# Replacements in a minibinder against a DNA repair methyltransferase

The starting design was an 81-residue helical minibinder against methylated-DNA--protein-cysteine methyltransferase from the Bacteroidota/Chlorobiota group.

Target sequence, possibly a single domain: MDDIARSFYKSPVGILEIATSNRVIISVSFAEAEPVEVTPDEPVILECKTQLELYFNGQLKEFNLPLKPSGSEFQKKVWEQLLKIPYGTIVSYEYIARKLGDAGSIRAVGMAYNKNRIPIIIPCHRVVGKNGEMIGYGGGIWRKKWLLQHERKFSAVKQMELFNID

Starting design: MDELLKELNLSPEQRSALKVVLFQADVSQGGKLDKKALKVIKKALKKISSKSKKQRRKGFRLLAKEFGIEEIVKKYMKAFD

Structure prediction before any mutation:
Amino acid sequence: MDDIARSFYKSPVGILEIATSNRVIISVSFAEAEPVEVTPDEPVILECKTQLELYFNGQLKEFNLPLKPSGSEFQKKVWEQLLKIPYGTIVSYEYIARKLGDAGSIRAVGMAYNKNRIPIIIPCHRVVGKNGEMIGYGGGIWRKKWLLQHERKFSAVKQMELFNID
Amino acid sequence: MDELLKELNLSPEQRSALKVVLFQADVSQGGKLDKKALKVIKKALKKISSKSKKQRRKGFRLLAKEFGIEEIVKKYMKAFD
């Protein structure tokens, strides 16, 4: 039997529902309300919440959590490329397609993008259209904009704070 | 790219900054770094790992000029000051 745990985190972009299986994170979802079924927090959920707190405070630039999103081998390759996009940067869907090979398909990347089970931690919000278009985001474009603005602010904040002191 | 940074003794802030710079270099090349680009990156990283501030600045200037990423370099090289 799978050990499924569910919890939530209240964030600036709404309620995040966290699910784990066998002590590995399998999903993070944007929820409209606090989930009805919640389990006592296990260590991986506590660590996830700690890292989310640090992320939203601008203090964490790279998540270090065990992830096991279900999907095809192609989807997993796309998500692996997303994980390589540094905090506070953006790339195009075409860039991701090119990293996957010459025959890479922007359409296939977009389909895999839509299947991301662990948004924020797998940073699909860092992928935009060719001219910077906010083409789509499973949690709504406002969340994508918020996350990008947050990361830009804090990617330069230590430098900005230094400048403000000077 | 992570492989190239693995052998450098960098603070978390320095590693994060250099990851962004090298990532943007890769983006400037369409996600495909040829032999010349890798040679420039390795030369730049050797200079950036120097204790000399002058050498570190030279390393960053190599990246900025080769990849056309002067604005990115200017922002992130301050982690090495």

The binder lay against the target mainly through helix 2. Its Phe23 packed against target Ile85, Pro86, Val91 and Tyr95, flanked by Val20 on target Thr89 and Val27 on target Tyr95. Binder Lys19 formed a salt bridge with target Glu62, while binder Asp26 paired with target Lys99 and hydrogen-bonded to Tyr95. In the following loop, the backbone of binder Gly31 also bonded to Lys99.

All structures and outcomes were computed rather than measured, with each effect read from a comparison of predicted interface scores. Every mutant was made from, and judged against, the best design so far, called the reference.

## 1. R15P and D26H

This mutant was inferior to the starting design by the score, and it could not be placed reliably. Binder Arg15 had made no lasting contact, but proline may have disturbed helix 2. Histidine also removed the negative charge facing target Lys99, so either replacement could have been responsible.

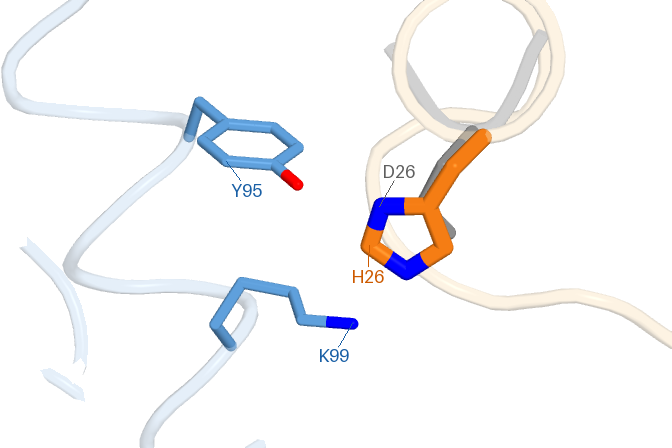
D26H is laid onto the earlier pose, with the old side chain gray, the new one orange, and target Tyr95 and Lys99 blue. These views use one predicted model apiece and draw its polar contacts as dashes; the description keeps to bonds found in a majority of the models.

## 2. G31M and K75G

The score was essentially unchanged by this pair, and the reference stayed. Binder Met31 only brushed target Lys99, without glycine's backbone hydrogen bond. In helix 5, binder position 75 exchanged a faint contact with target Gln159 for equally faint ones with Ala156 and Val157.

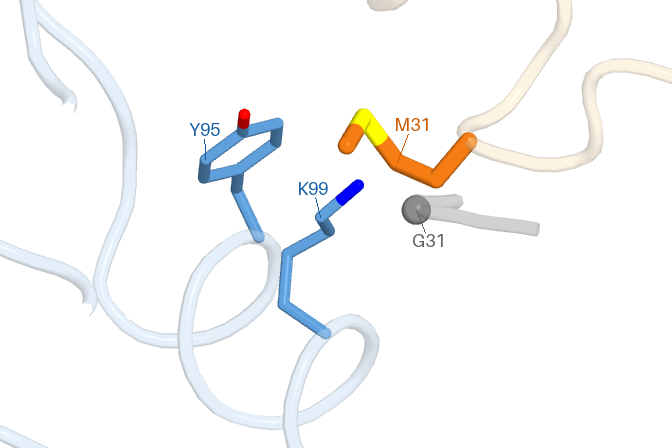
G31M is shown beside target Tyr95 and Lys99.

## 3. V27I and K32F

Together, these replacements were inferior by the score. Binder Val27 had rested on target Tyr95, while Lys32 in the binder's loop had no regular partner. Both side chains became more hydrophobic, but with no trustworthy pose the cause of the loss remained unclear.

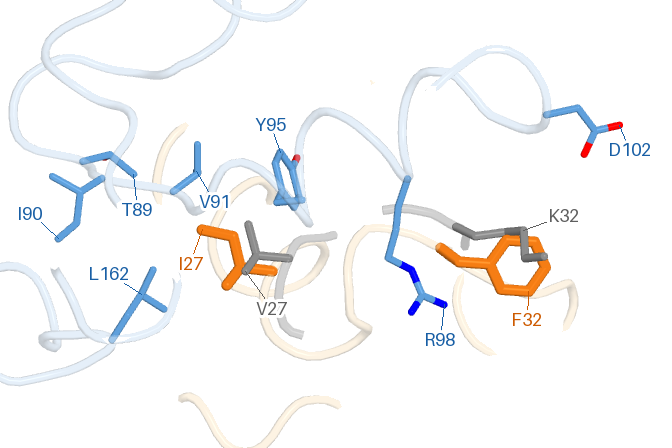
V27I and K32F appear with target residues including Val91, Tyr95 and Arg98.

## 4. D26R and K75E

The double charge reversal proved inferior by the score and left the binder's placement uncertain. Arginine put a positive charge where binder Asp26 had paired with target Lys99, plausibly causing repulsion. Binder Lys75 had only grazed target Gln159, although its replacement may also have contributed.

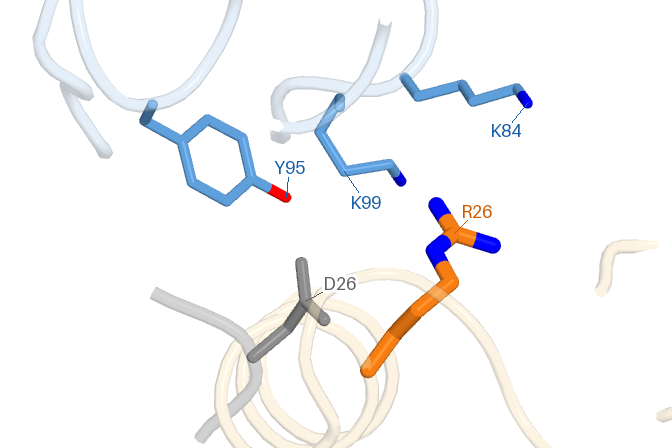
D26R is shown with target Lys84, Tyr95 and Lys99.

## 5. K19R and K75G

This mutant was far superior by the score and became the reference. Where binder Lys19 had formed a salt bridge, Arg19 lay against target Glu62 and hydrogen-bonded to the backbone of Leu83 and Lys84. Arginine's broad guanidinium group suits such bonding to neighbouring carbonyls. Binder Gly75 just reached target Ala156 and Val157.

Elsewhere, binder Ser16 gained packing with target Lys61, binder Ile72 met target Val157, and the backbone of binder Gly30 bonded to target Arg98. Since K75G had also appeared in the neutral second mutant, K19R seemed the likelier cause, though it was not tested alone.

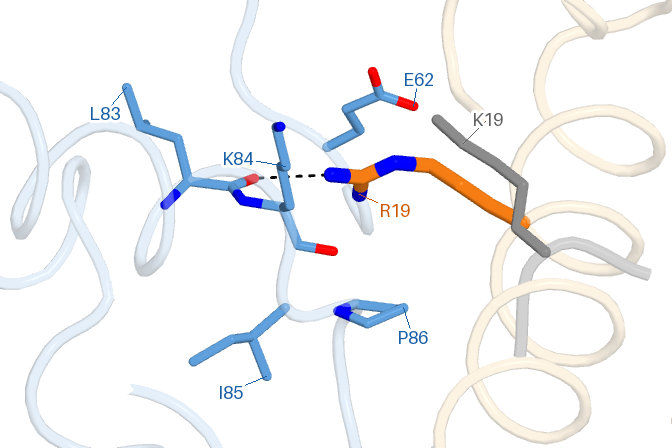
K19R is shown with target Glu62, Leu83, Lys84, Ile85 and Pro86.

## 6. G30E and G31Y

Replacing both glycines gave a mutant far inferior by the score, with no dependable pose. These binder loop residues had made backbone hydrogen bonds to target Arg98 and Lys99, respectively. Larger side chains at both positions may have disfavoured that loop shape.

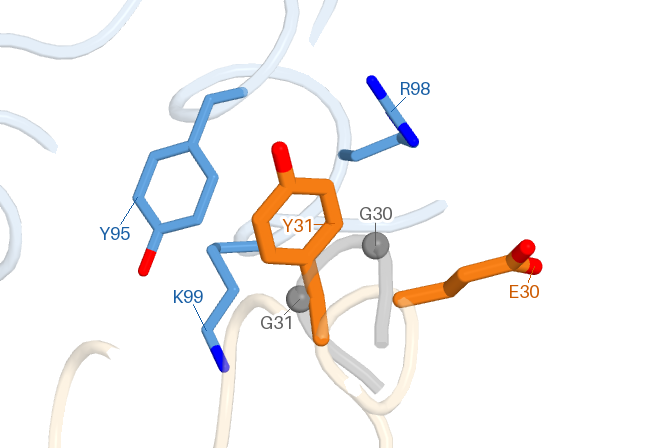
G30E and G31Y appear with target Tyr95, Arg98 and Lys99.

## 7. G75N and Y76K

By the score, this helix 5 pair was far inferior. Binder Tyr76 had covered target Ala156 and Val157, whereas Lys76 scarcely reached Val157 and binder Asn75 only skimmed Ala156. Lysine was probably a poor substitute for a ring on this nonpolar patch. Binder Arg15, Ser16 and Arg19 also lost contacts around target Lys61 and Glu62.

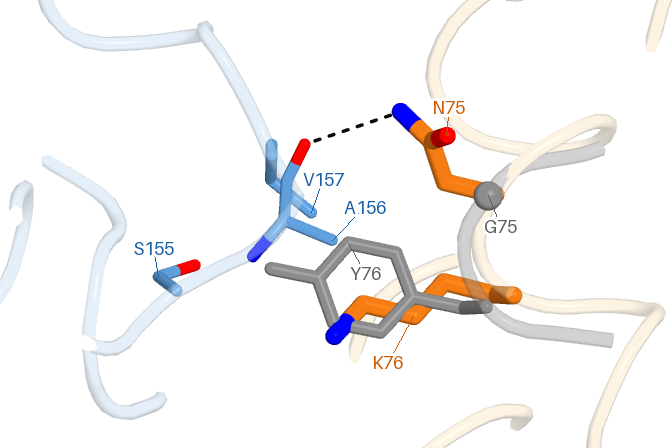
G75N and Y76K are shown with target Ser155, Ala156 and Val157.

## 8. F23M and D26N

The mutant came out far inferior by the score, and its position on the target was unresolved. Methionine removed the binder's central aromatic ring, which had touched target Lys84, Ile85, Pro86, Val91 and Tyr95. Asparagine removed the charge opposite target Lys99. The two effects could not be separated.

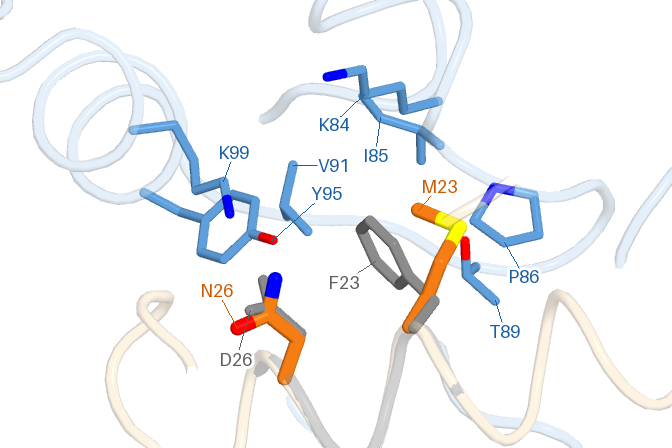
F23M and D26N are laid onto the earlier pose near target residues including Pro86, Val91, Tyr95 and Lys99.

## 9. Q29R and E71N

These replacements were superior by the score, and both were carried forward. Binder position 29, in helix 2, had no persistent target contact before or after. Binder position 71, in helix 5, stayed at the fringe of target Val157. The pair made the binder more positive, but the contacts did not explain the gain.

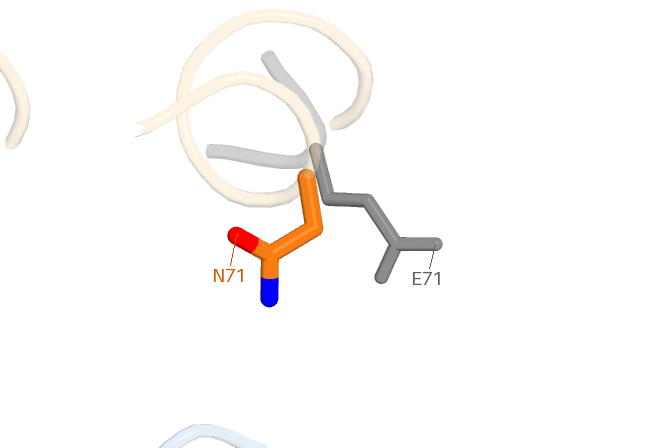
E71N is shown with no target residue close enough to be drawn.

## 10. D26E and G30Q

Superior by the score, this mutant became the reference. Binder Glu26 kept the salt bridge to target Lys99 but gave up the hydrogen bond to Tyr95. Binder Gln30 touched target Tyr95 and Arg98 only lightly, as Gly30 had in the preceding reference. Packing against target Thr89 passed from binder Val20 to Phe23. The helix may have settled more favourably, but neither replacement could be credited alone.

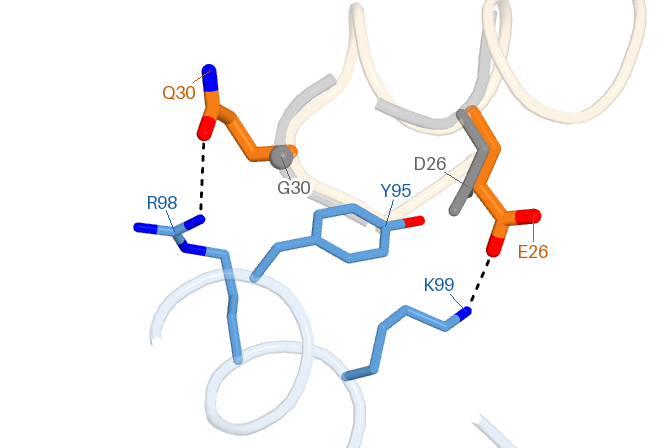
D26E and G30Q appear with target Tyr95, Arg98 and Lys99.

## 11. S16Y and G31I

This combination was far inferior by the score. Binder Ser16 in helix 2 had by now only a marginal contact with target Lys61, whereas Tyr16 packed against target Lys61 and Tyr87 and bonded to the latter's backbone. However, binder Ile31 lacked the backbone bond to target Lys99, and binder Phe23 left target Thr89. Met31 had lost that same bond in a neutral mutant, so its loss seemed an incomplete explanation.

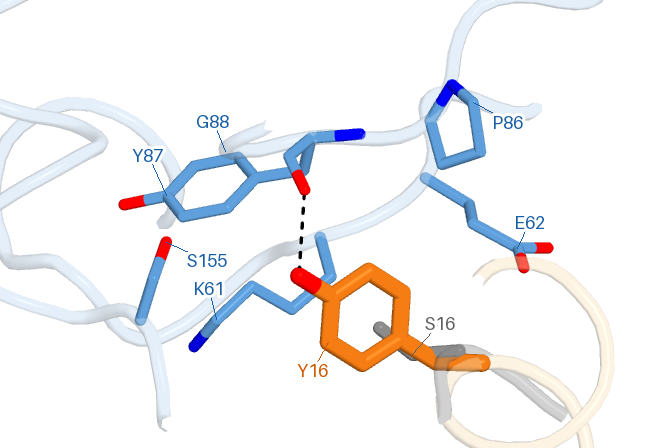
S16Y is shown with target residues including Lys61, Glu62 and Tyr87.

## 12. V27I and Q30W

The two larger side chains were jointly inferior by the score. Binder Ile27 stayed on target Tyr95, while binder Trp30 spread over target Glu94, Tyr95 and Arg98 and bonded to Arg98 through its own backbone. Binder Phe23 lost its packing with Tyr95, suggesting that the added peripheral contact came at the centre's expense.

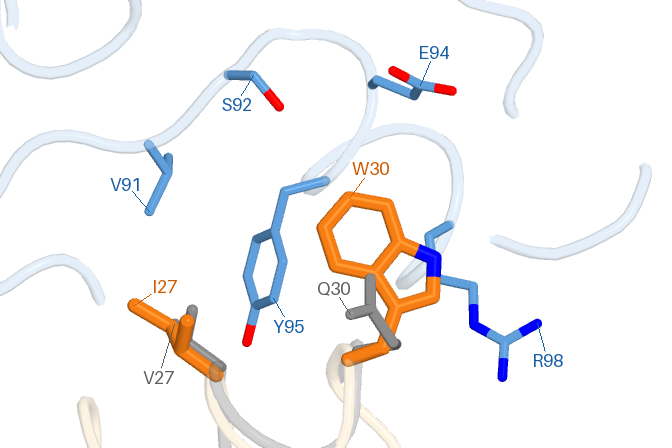
V27I and Q30W appear with target residues including Glu94, Tyr95 and Arg98.

## 13. F23H and E26D

Against the reference, this mutant was inferior by the score. Binder His23 retained target Pro86, Thr89 and Tyr95 but lost Lys84, Ile85 and Val91. Binder Asp26 kept the salt bridge and restored the bond to target Tyr95, and binder Val20 returned to target Thr89. The smaller, more polar ring probably filled the patch less well, though the shorter acid may also have mattered.

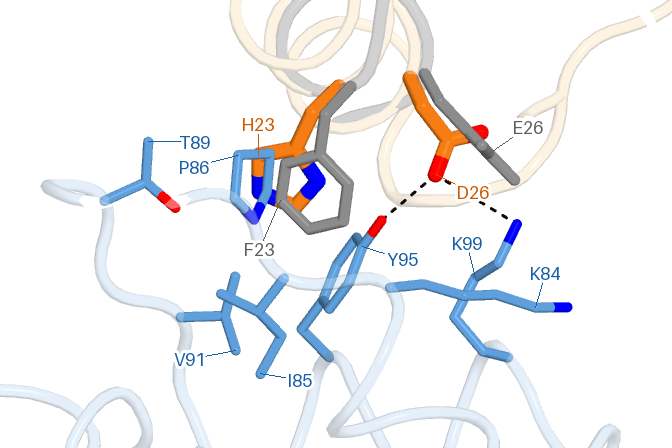
F23H and E26D are shown with target residues including Ile85, Val91, Tyr95 and Lys99.

## 14. V20L and N71I

The result was far inferior by the score, and no convincing pose emerged. Binder Val20 had sat against target Pro86, where a longer leucine might not have fitted. Binder Asn71 had hardly met target Val157, but an effect of isoleucine there could not be excluded.

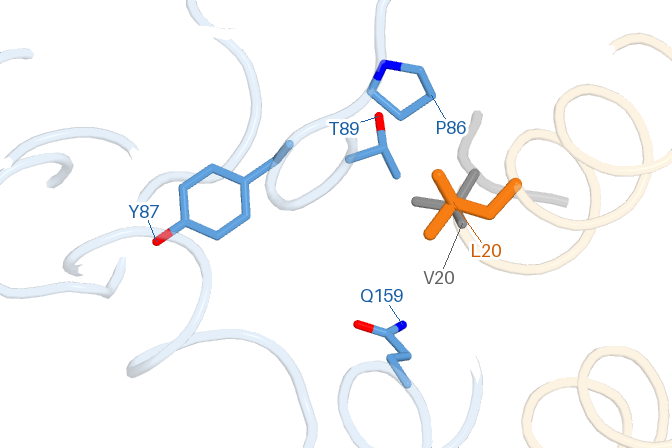
V20L is shown with target Pro86, Tyr87, Thr89 and Gln159.

## 15. D2M and F23K

This pair was far inferior by the score and could not be positioned with confidence. Binder Asp2, in helix 1, had no stable contact with the target. F23K was the stronger suspect, since it replaced the ring on the largely nonpolar central patch with a flexible, charged chain.

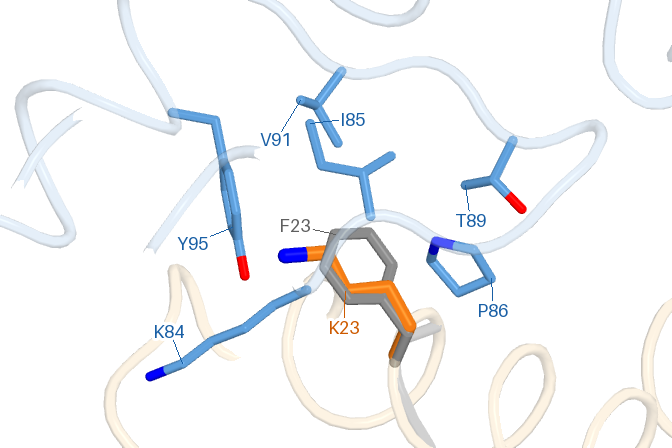
F23K is laid onto the earlier pose among target residues including Ile85, Pro86, Val91 and Tyr95.

## 16. R19S and I72L

By the score, the mutant was far inferior. Binder Arg19 had paired with target Glu62, packed against Pro86 and bonded to the backbone of Leu83, whereas the short serine merely brushed Pro86. Binder Ile72 had packed against target Val157 and Gln159, but leucine only grazed Gln159. Binder Val20 also shifted from target Pro86 to Thr89, which binder Phe23 lost. Both replacements plausibly contributed.

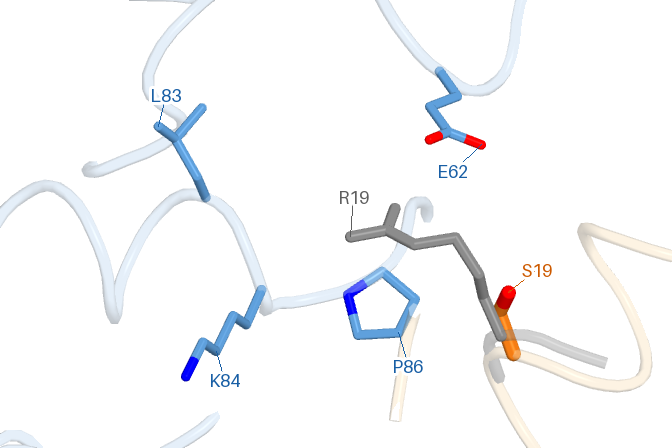
R19S is shown with target Glu62, Leu83, Lys84 and Pro86.

## The final design

Mutant 10 was the best overall, carrying K19R, D26E, Q29R, G30Q, E71N and K75G. It was far superior to the start by the score, and its interface was predicted with confidence.

Final sequence: MDELLKELNLSPEQRSALRVVLFQAEVSRQGKLDKKALKVIKKALKKISSKSKKQRRKGFRLLAKEFGIENIVKGYMKAFD

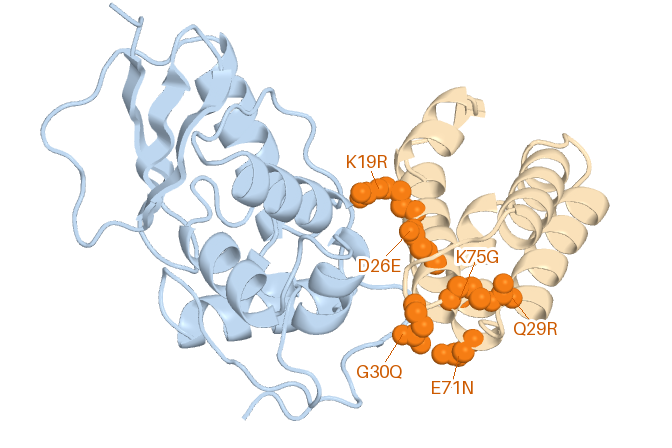
The final complex shows the target in pale blue and the binder in pale orange, with side chains that differ from the start as orange spheres.

## What the target wants from a binder

The predictions favoured a helix centred on binder Phe23, covering the target patch of Ile85, Pro86, Val91 and Tyr95, with compact valines at binder positions 20 and 27. Complementary charges flanked this core. Binder Arg15 and Arg19 paired with target Glu62, with Arg19 also reaching the target backbone, and an acid at binder position 26, glutamate in the best design, met target Lys99.

Binder Gly31 added a backbone bond to that lysine. Binder Ile72 and Tyr76 provided a second hydrophobic contact around target Ala156 and Val157, and binder Gln24 hydrogen-bonded to target Gln159.

The predictions disfavoured mutants that replaced binder Phe23, removed the acid at 26, shortened Arg19, enlarged either valine, put proline in helix 2 or put lysine at 76. Bulky aromatics at 16 or 30 added contacts, yet those mutants lost some Phe23 packing and were inferior. Because all replacements came in pairs, these single-position preferences remained inferences.